Student: The target is 8-oxo-dGTP diphosphatase from a Planctomycetaceae bacterium, an enzyme that clears an oxidized nucleotide from the cell's building blocks. Its sequence is: MTKPTKIAIAVVKNGDRFLVGQRSQDQVLAGFWEFPGGKIEAGESDLEAAVRECFEETGVTVAAVGRYLTVEHSYKHGDLQLSFIACEPQTTSCALNQPFCWVDREQLAELAFPEANTAIVEQLRSQRDIVRPIRE
The binder is a 63-residue miniprotein made of three helices. It starts as: SPSPSFRRLMRMLEILERQAAAGNIDERLIRRFDREYRRFAPSLSREELRELQRRFWAVMMMR

In silico complex, binder last:
């Protein structure tokens, strides 16, 4: 019995735009789009991880405001649990780290995302912000 | 039958996946996989590419 590796993904919404980046031509999966995110560290909540990874990767300071959904993703040598965290920017004056940019909601469905992101992209395309608030 | 290039890429992925599970991913092996993937991708089938892409993405998320 193996515990899944827990990943937090920051879904940063600014108006009707979302923060995503296109992988460069010198990377595997070149041309695919991605949300900022990464492994949840020991002693860290999924919310904290999403905020931290977003700043580290994109330079944007965000507040976590809720959770969209959780996805299980299984591979031969392990399982991933992806937490898609609803975030809002706290400042808009920071220069974005490449390759991140703001993309309109309507354009998300036309971008190539990794298979694991299919559920979140479909939810965002529907124009329904079904977010579980941060409440106990 | 699967190509020698696909088998080599899969062996590198298996190592990377074990390293990811152990928390000690070798960044040099990631870069080597990336170079060989791009080099041999045109000779791989769609299904082979999808499998490599799916598994490598998971490794990248565990970094």
């Amino acid at each position: 019995m193996t515990k899944p590796t827990k990943i937090a993904i920051a879904v940063v919404k600014n108006g009707d735009r979302f923060l995503v980046g296109q992988r460069s031509q010198d990377q595997v999966l070149a041309g695919f789009w991605e949300f900022p995110g990464g492994k949840i560290e020991a002693g860290e909540s999924d919310l904290e991880a999403a905020v931290r990874e977003c700043f580290e990767e994109t330079g944007v300071t965000v507040a976590a405001v809720g959770r969209y959904l959780t996805v299980e993703h299984s591979y031969k040598h392990g399982d991933l649990q992806l937490s898609f965290i609803a975030c809002e920017p706290q400042t808009t004056s920071c220069a974005l780290n490449q390759p991140f940019c703001w993309v309109d909601r309507e354009q998300l469905a036309e971008l190539a995302f990794p298979e694991a992101n299919t559920a979140i992209v479909e939810q965002l395309r529907s124009q329904r912000d079904i977010v579980r608030p941060i409440r106990e | 039958s699967p190509s020698p290039s696909f088998r080599r890429l899969m062996r590198m992925l298996e190592i990377l996946e074990r390293q990811a599970a152990a928390g000690n991913i070798d960044e040099r092996l990631i870069r080597r996989f990336d170079r060989e993937y791009r080099r041999f991708a045109p000779s791989l089938s769609r299904e082979e590419l999808r499998e490599l892409q799916r598994r490598f993405w998971a490794v990248m998320m565990m970094r």
Where does it sit?

Tutor: Helix 1 lies near the target's K76 and H77. Helix 2 faces the loop running from D26 to L29. Helix 3 crosses the middle, near target strand residues I7, Y75 and L80, and reaches P114, E115 and A116. So the site mixes greasy patches with charged and polar spots. Every structure and every verdict on binding here is computed, not measured at the bench. A substitution joins the parent only if it comes out ahead in the prediction.

Student: Start with helix 1: E to A at position 17. What does that glutamate do?

Tutor: It rests against the target's H77. With alanine, predicted affinity is essentially unchanged, so the parent stays as it is. A17 still touches H77, although the binder's A58 loses its contact with target L80. The glutamate's charge probably adds little here.

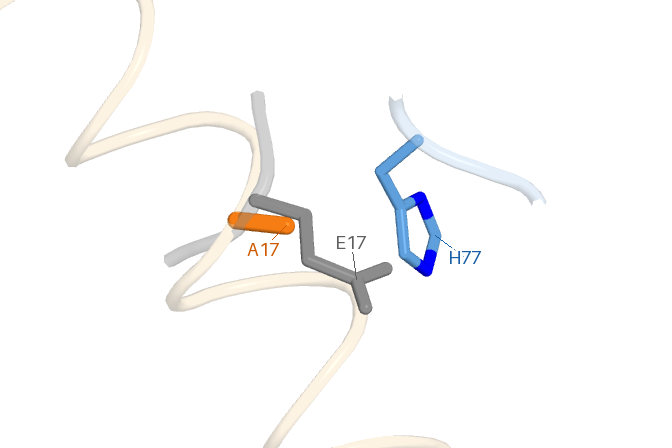
E to A at position 17, with the old side chain gray, the new one orange and the target's H77 blue. The close-ups each come from a single predicted structure, whose polar contacts are dashed; the text follows the consensus of the predictions, so the two can differ.

Student: Next, helix 2: R to A at position 38.

Tutor: R38 lies against the target's D26 and hydrogen-bonds to that residue's backbone. Losing all of this leaves predicted affinity about level, and the parent is kept. A38 makes no lasting contact with the target. The arginine's interaction is perhaps worth little on balance, since water can also satisfy a charged side chain.

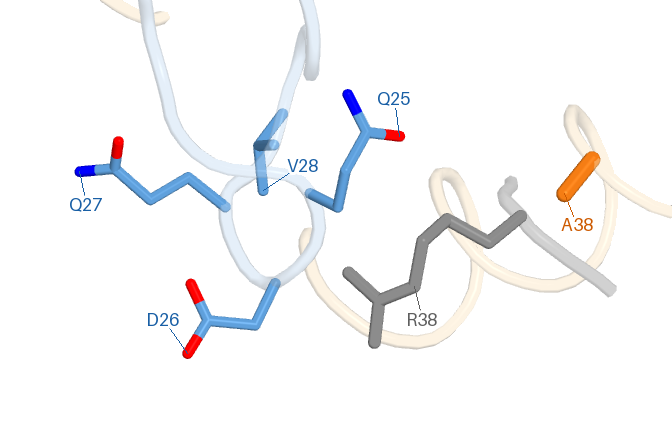
R to A at position 38, shown with target residues Q25, D26, Q27 and V28.

Student: What about reversing a charge, E to R at position 14?

Tutor: E14 forms a salt bridge with the target's K76. Even so, the reversal is predicted to make no real difference, and the parent is unchanged. R14 only grazes H77. Elsewhere, the binder's I30 gains contact with V28 and F56 with L29, while D34 and R54 lose hydrogen bonds to the target's backbone. The salt bridge is clearly not decisive in the prediction, but these mixed shifts don't show why.

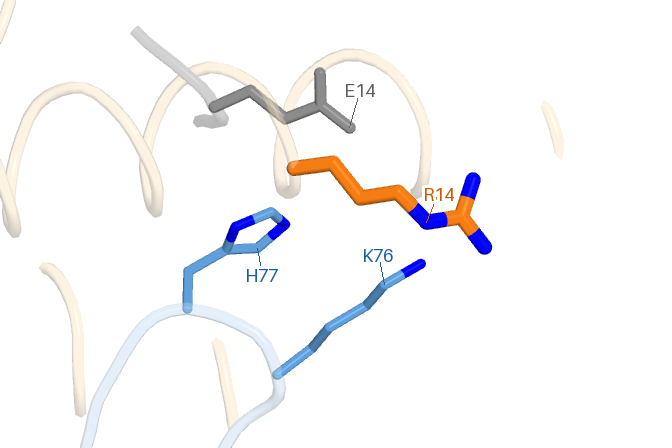
E to R at position 14, shown with target residues K76 and H77.

Student: Now helix 3: A to V at position 58.

Tutor: A58 touches the target's Y75 and L80. Valine neither boosts nor diminishes predicted binding noticeably, so alanine remains in the parent. V58 meets the same two residues. Nearby, R54 trades a hydrogen bond to the backbone of S74 for a salt bridge with E115. Both side chains are small and apolar, which probably explains the similar result.

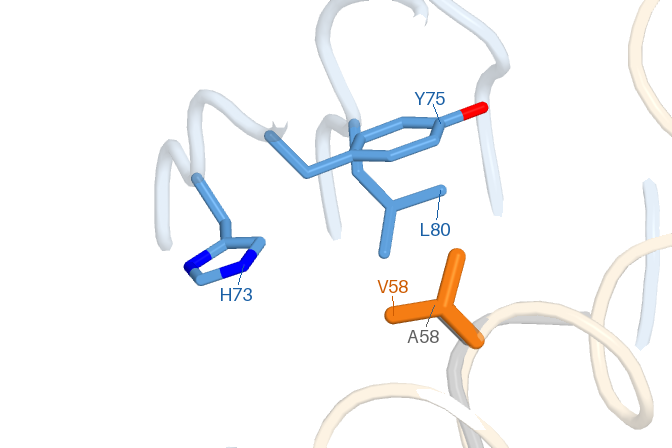
A to V at position 58, shown with target residues H73, Y75 and L80.

Student: And A to G at position 21, back on helix 1?

Tutor: A21 has no lasting contact with the target. Glycine leaves the prediction roughly where it was, and the parent carries on unaltered. G21 doesn't reach the target either, though A58 loses its contact with L80. Glycine usually makes a helix more flexible, but any such cost doesn't show in this prediction.

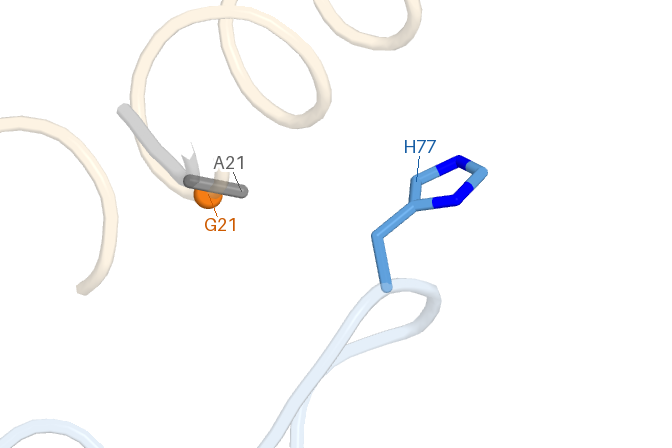
A to G at position 21, shown with the target's H77.

Student: Then R to I at position 18, which swaps a charge for a greasy side chain.

Tutor: R18 leans on the target's H77. The isoleucine version is predicted to bind about as well as the parent, which is retained. I18 still touches H77, and R38 gains a hydrogen bond to the backbone of Q27. Contact with the histidine evidently doesn't require a charge at this position.

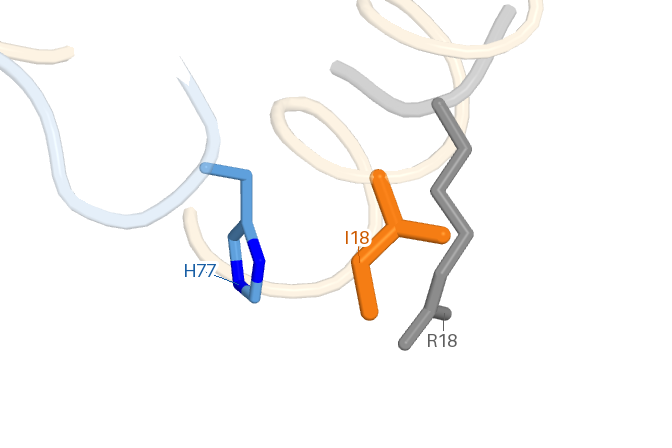
R to I at position 18, shown with the target's H77.

Student: Here is the opposite kind of swap: M to E at position 61.

Tutor: M61 sits against the target's I7. Predicted affinity stays about the same, and methionine is kept. E61 makes only light contact with I7, K39 and L80. Around it, I30 gains V28 and F56 gains L29, while Q53 loses L29 and R54 loses its bond to the backbone of S74. Being near the positive K39 may offset some of the lost greasy contact.

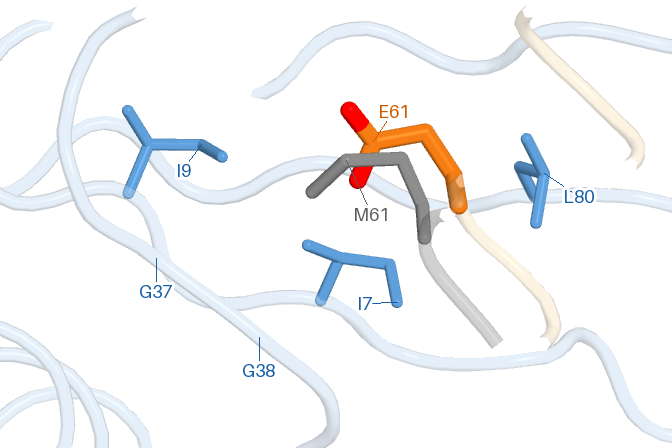
M to E at position 61, shown with target residues I7, I9, G37, G38 and L80.

Student: W57 looks like a major contact. What does W to V at position 57 do?

Tutor: The tryptophan touches the target's L29, H73, L82, P114 and A116. Surprisingly, valine brings no clear change in predicted affinity, and the parent keeps its tryptophan. V57 holds on to L29 and P114 only. The binder's E14 gains a hydrogen bond to H77, and I30 gains contact with V28. Whether those gains make up for the smaller side chain can't be settled from the contacts.

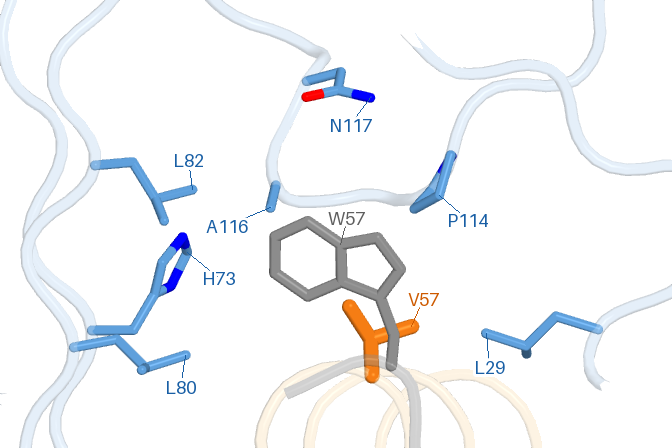
W to V at position 57, shown with target residues L29, H73, L80, L82, P114, A116 and N117.

Student: Its neighbor R54 is charged. Consider R to Q at position 54.

Tutor: R54 hydrogen-bonds to the backbone of the target's S74. Glutamine comes out ahead in the prediction, by a plain margin, so Q54 enters the parent. It now lies against E115 and hydrogen-bonds to that residue's backbone. An uncharged polar side chain seems to suit this spot. The credit is uncertain, though, because D34 also gains contact with D26 and a bond to the backbone of Q27, while Q53 and A58 each lose a contact.

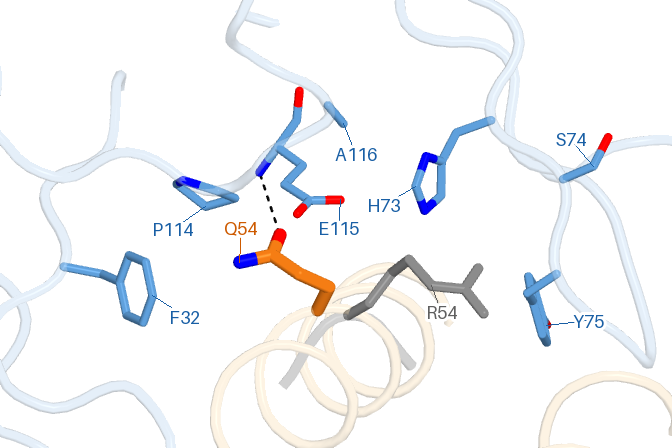
R to Q at position 54, shown with target residues F32, H73, S74, Y75, P114, E115 and A116.

Student: With Q54 in place, return to position 17, this time E to W.

Tutor: In this parent, E17 touches the target's Y75 and H77. Tryptophan is predicted to boost binding by a large margin, and W17 is carried forward. It keeps both contacts, adds G78 and L80, and hydrogen-bonds to the backbone of H77. The likely reason is its broad aromatic surface, which covers more of this patch than glutamate can. A20's backbone also gains a hydrogen bond to K39.

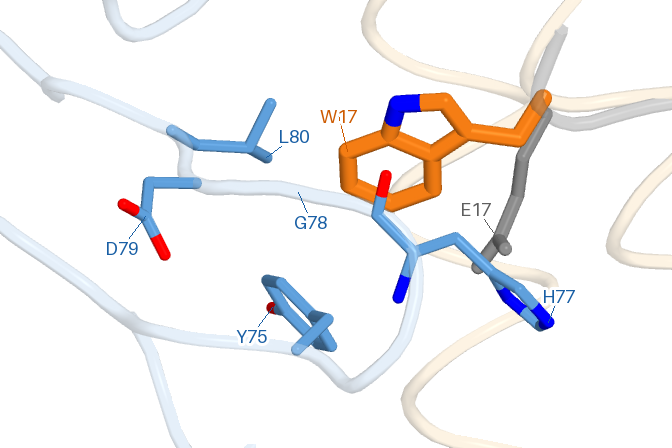
E to W at position 17, with the old binder laid onto the new pose, shown with target residues Y75, H77, G78, D79 and L80.

Student: Now to the end of helix 3: M to P at position 62.

Tutor: M62 touches the target's T5 and L80. Proline is predicted to diminish binding severely, so the parent keeps methionine. P62 still meets T5 and picks up I7, but the backbone hydrogen bonds from A20 and M61 to K39 both disappear. Proline disrupts helices, and that probably matters more than the contacts of its own side chain.

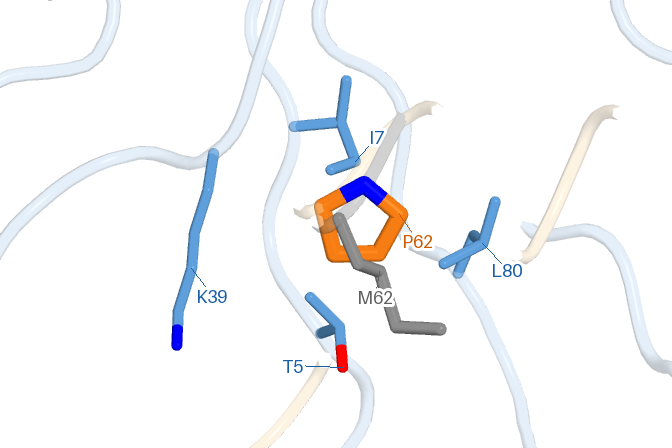
M to P at position 62, shown with target residues T5, I7, K39 and L80.

Student: What of F to M at position 33, on helix 2?

Tutor: F33 rests on the target's V28. Methionine gives a predicted affinity close to the parent's, and phenylalanine stays. M33 keeps the V28 contact. One greasy side chain seems able to stand in for another here.

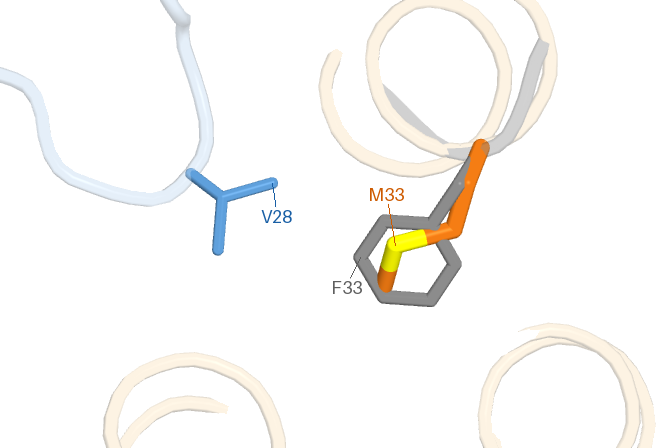
F to M at position 33, shown with the target's V28.

Student: And L to A at position 13?

Tutor: L13 has only a light touch on the target's H77. Trimming it to alanine has no appreciable effect in the prediction, and the parent stands. A13 grazes H77 in the same way. With so little contact to begin with, there was probably little to lose.

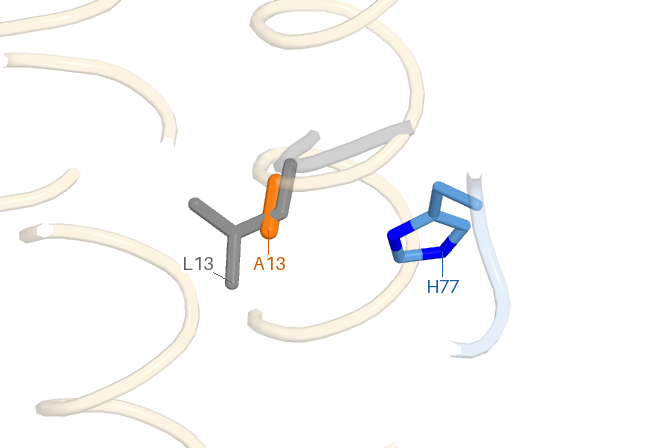
L to A at position 13, shown with the target's H77.

Student: Back to position 33, now F to K. D26 is nearby, so a positive charge has a possible partner.

Tutor: The phenylalanine's contact is again V28. Despite that possible partner, lysine comes out behind in the prediction, by a plain margin, and F33 remains. K33 does form a salt bridge with D26 and still touches V28. But D34 loses its contact with D26 and its hydrogen bond to the backbone of V28, and F56 loses L29. The new salt bridge apparently doesn't repay the losses around it.

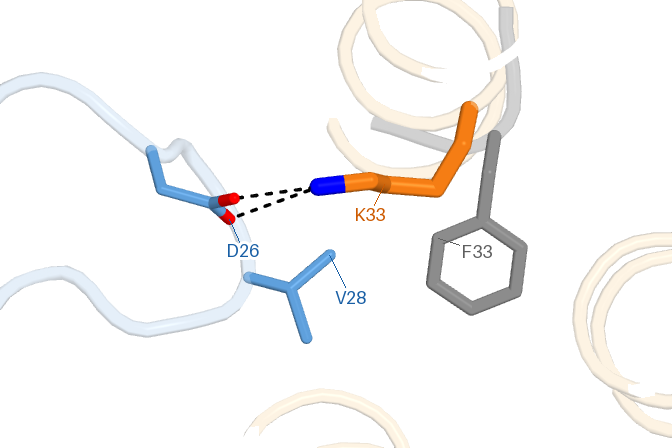
F to K at position 33, shown with target residues D26 and V28.

Student: Next is A to Q at position 20.

Tutor: A20 takes part through its backbone, which hydrogen-bonds to the target's K39. With glutamine, predicted affinity decreases sharply, so alanine is kept. Q20 loses that bond and only brushes K39. The larger side chain may not fit where alanine lets the backbone come close.

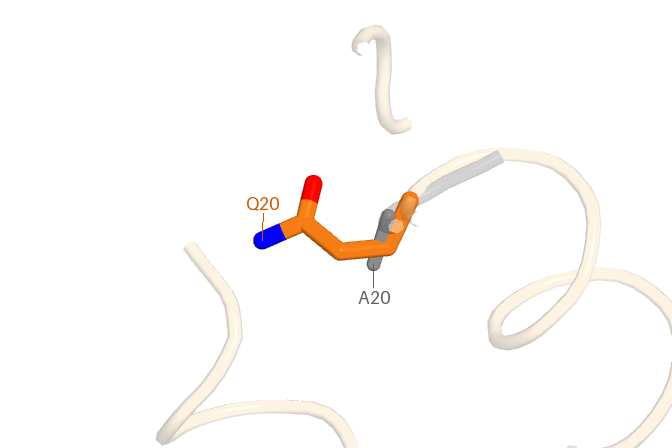
A to Q at position 20, with no target residue close enough to be drawn.

Student: Position 33 once more, with F to I.

Tutor: F33 still has its V28 contact in the parent. Isoleucine is predicted to bind about equally well, and the parent doesn't change. I33 makes no lasting contact with the target, so touching V28 doesn't seem essential. An uncharged, greasy residue is tolerated all the same.

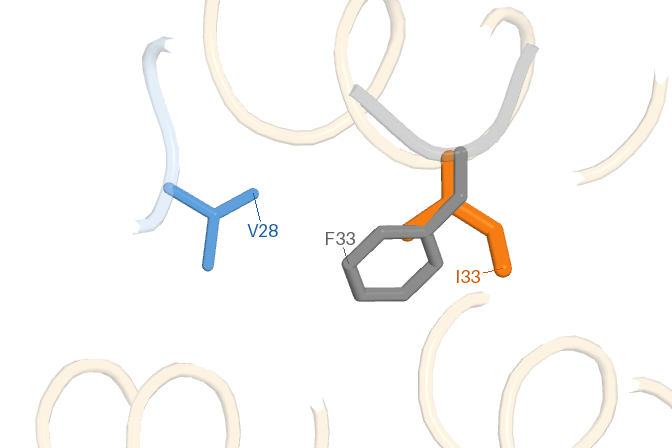
F to I at position 33, shown with the target's V28.

Student: A large aromatic residue could also go at position 61: M to W.

Tutor: M61 now touches the target's I7 and G37, and its backbone is hydrogen-bonded to that of K39. Tryptophan is predicted to weaken binding greatly, and methionine stays. W61 reaches I7, I9, L80, L82, P114 and A116, yet the whole binder shifts on the target. The backbone bonds from M61 and A20 to K39 are lost. The side chain is probably too bulky for the parent's pose, so more greasy contacts don't mean better predicted binding.

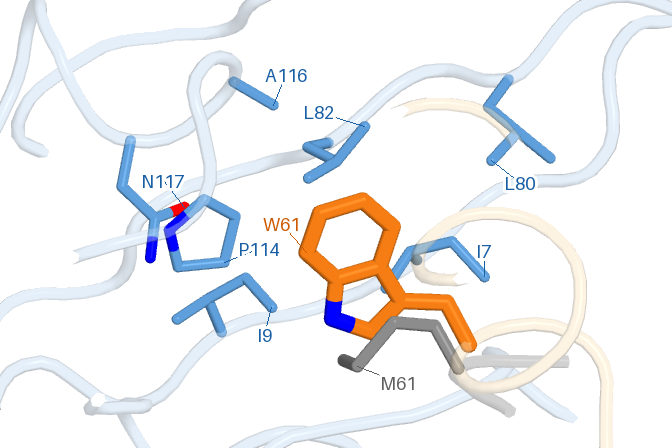
M to W at position 61, shown with target residues I7, I9, L80, L82, P114, A116 and N117.

Student: How about M to I at position 10, on helix 1?

Tutor: M10 lightly touches the target's K76 and H77. Isoleucine leaves predicted affinity on a par with the parent, which goes on unchanged. I10 has no lasting contact with the target. Such light contact probably contributed little.

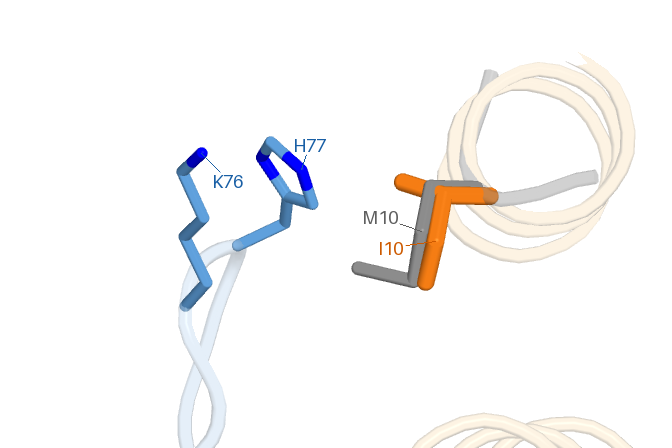
M to I at position 10, shown with target residues K76 and H77.

Student: Last for helix 3, a charge reversal: R to E at position 55.

Tutor: R55 lies against the target's K76, one positive charge beside another. Glutamate is predicted to strengthen binding by a large margin, and E55 joins the parent. It touches Y75 and H77, and hydrogen-bonds to H77 and to the backbone of K76. A negative charge likely suits this neighborhood better than a positive one. M10 also gains contact with K76, and W17 with D79.

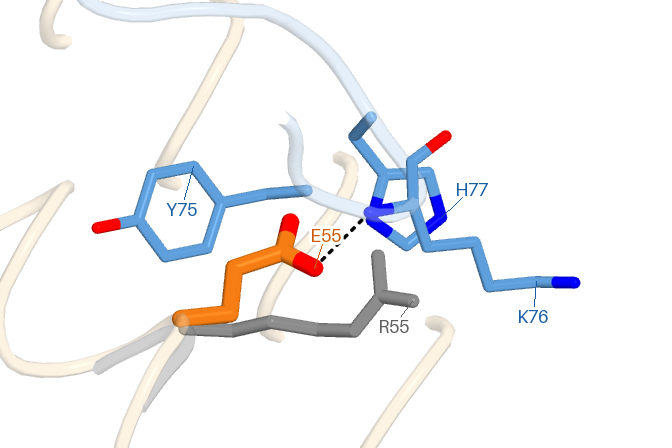
R to E at position 55, shown with target residues Y75, K76 and H77.

Student: So which design does the prediction rank highest?

Tutor: The one carrying Q54, W17 and E55, which is predicted to bind far better than the start. Its sequence is: SPSPSFRRLMRMLEILWRQAAAGNIDERLIRRFDREYRRFAPSLSREELRELQQEFWAVMMMR

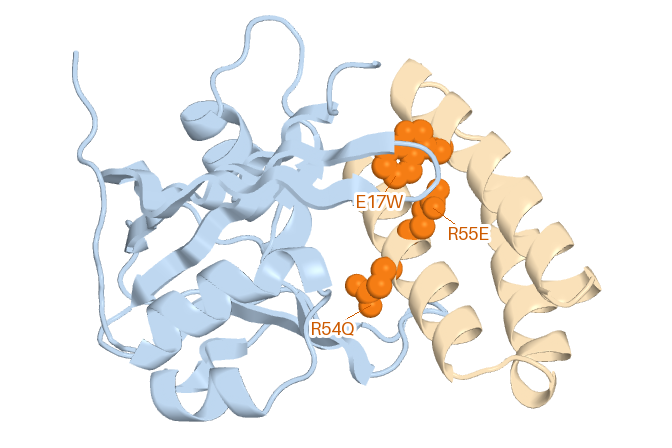
The whole final complex, with the target pale blue, the binder pale orange and the side chains that differ from the start as orange spheres.

Student: What does this target want from a binder, then?

Tutor: The predictions favor a broad aromatic residue at position 17, over Y75, H77 and L80; alanine there merely matched glutamate. They favor an acid at position 55, beside K76 and H77, and a neutral polar residue at position 54, near E115, though contacts elsewhere moved with that change too.

Position 20 should stay small, as alanine, so that the backbone can reach K39. Position 61 suits methionine. Glutamate was tolerated there in the starting design, but tryptophan shifted the pose. Position 62 should avoid proline. Position 33, by V28, accepts phenylalanine, methionine or isoleucine, but lysine is disfavored even with D26 in reach.

Student: And the positions where little happened?

Tutor: Positions 10, 13, 14, 18, 21, 38, 57 and 58 each tolerated the one substitution tried. That doesn't make them free to vary, because several were tested only in the starting design, and changes might not combine well. The broader lesson is to match charge and size to the local surface and protect the backbone bonds to K39, rather than simply adding contacts. Whether any of these designs really binds remains unknown.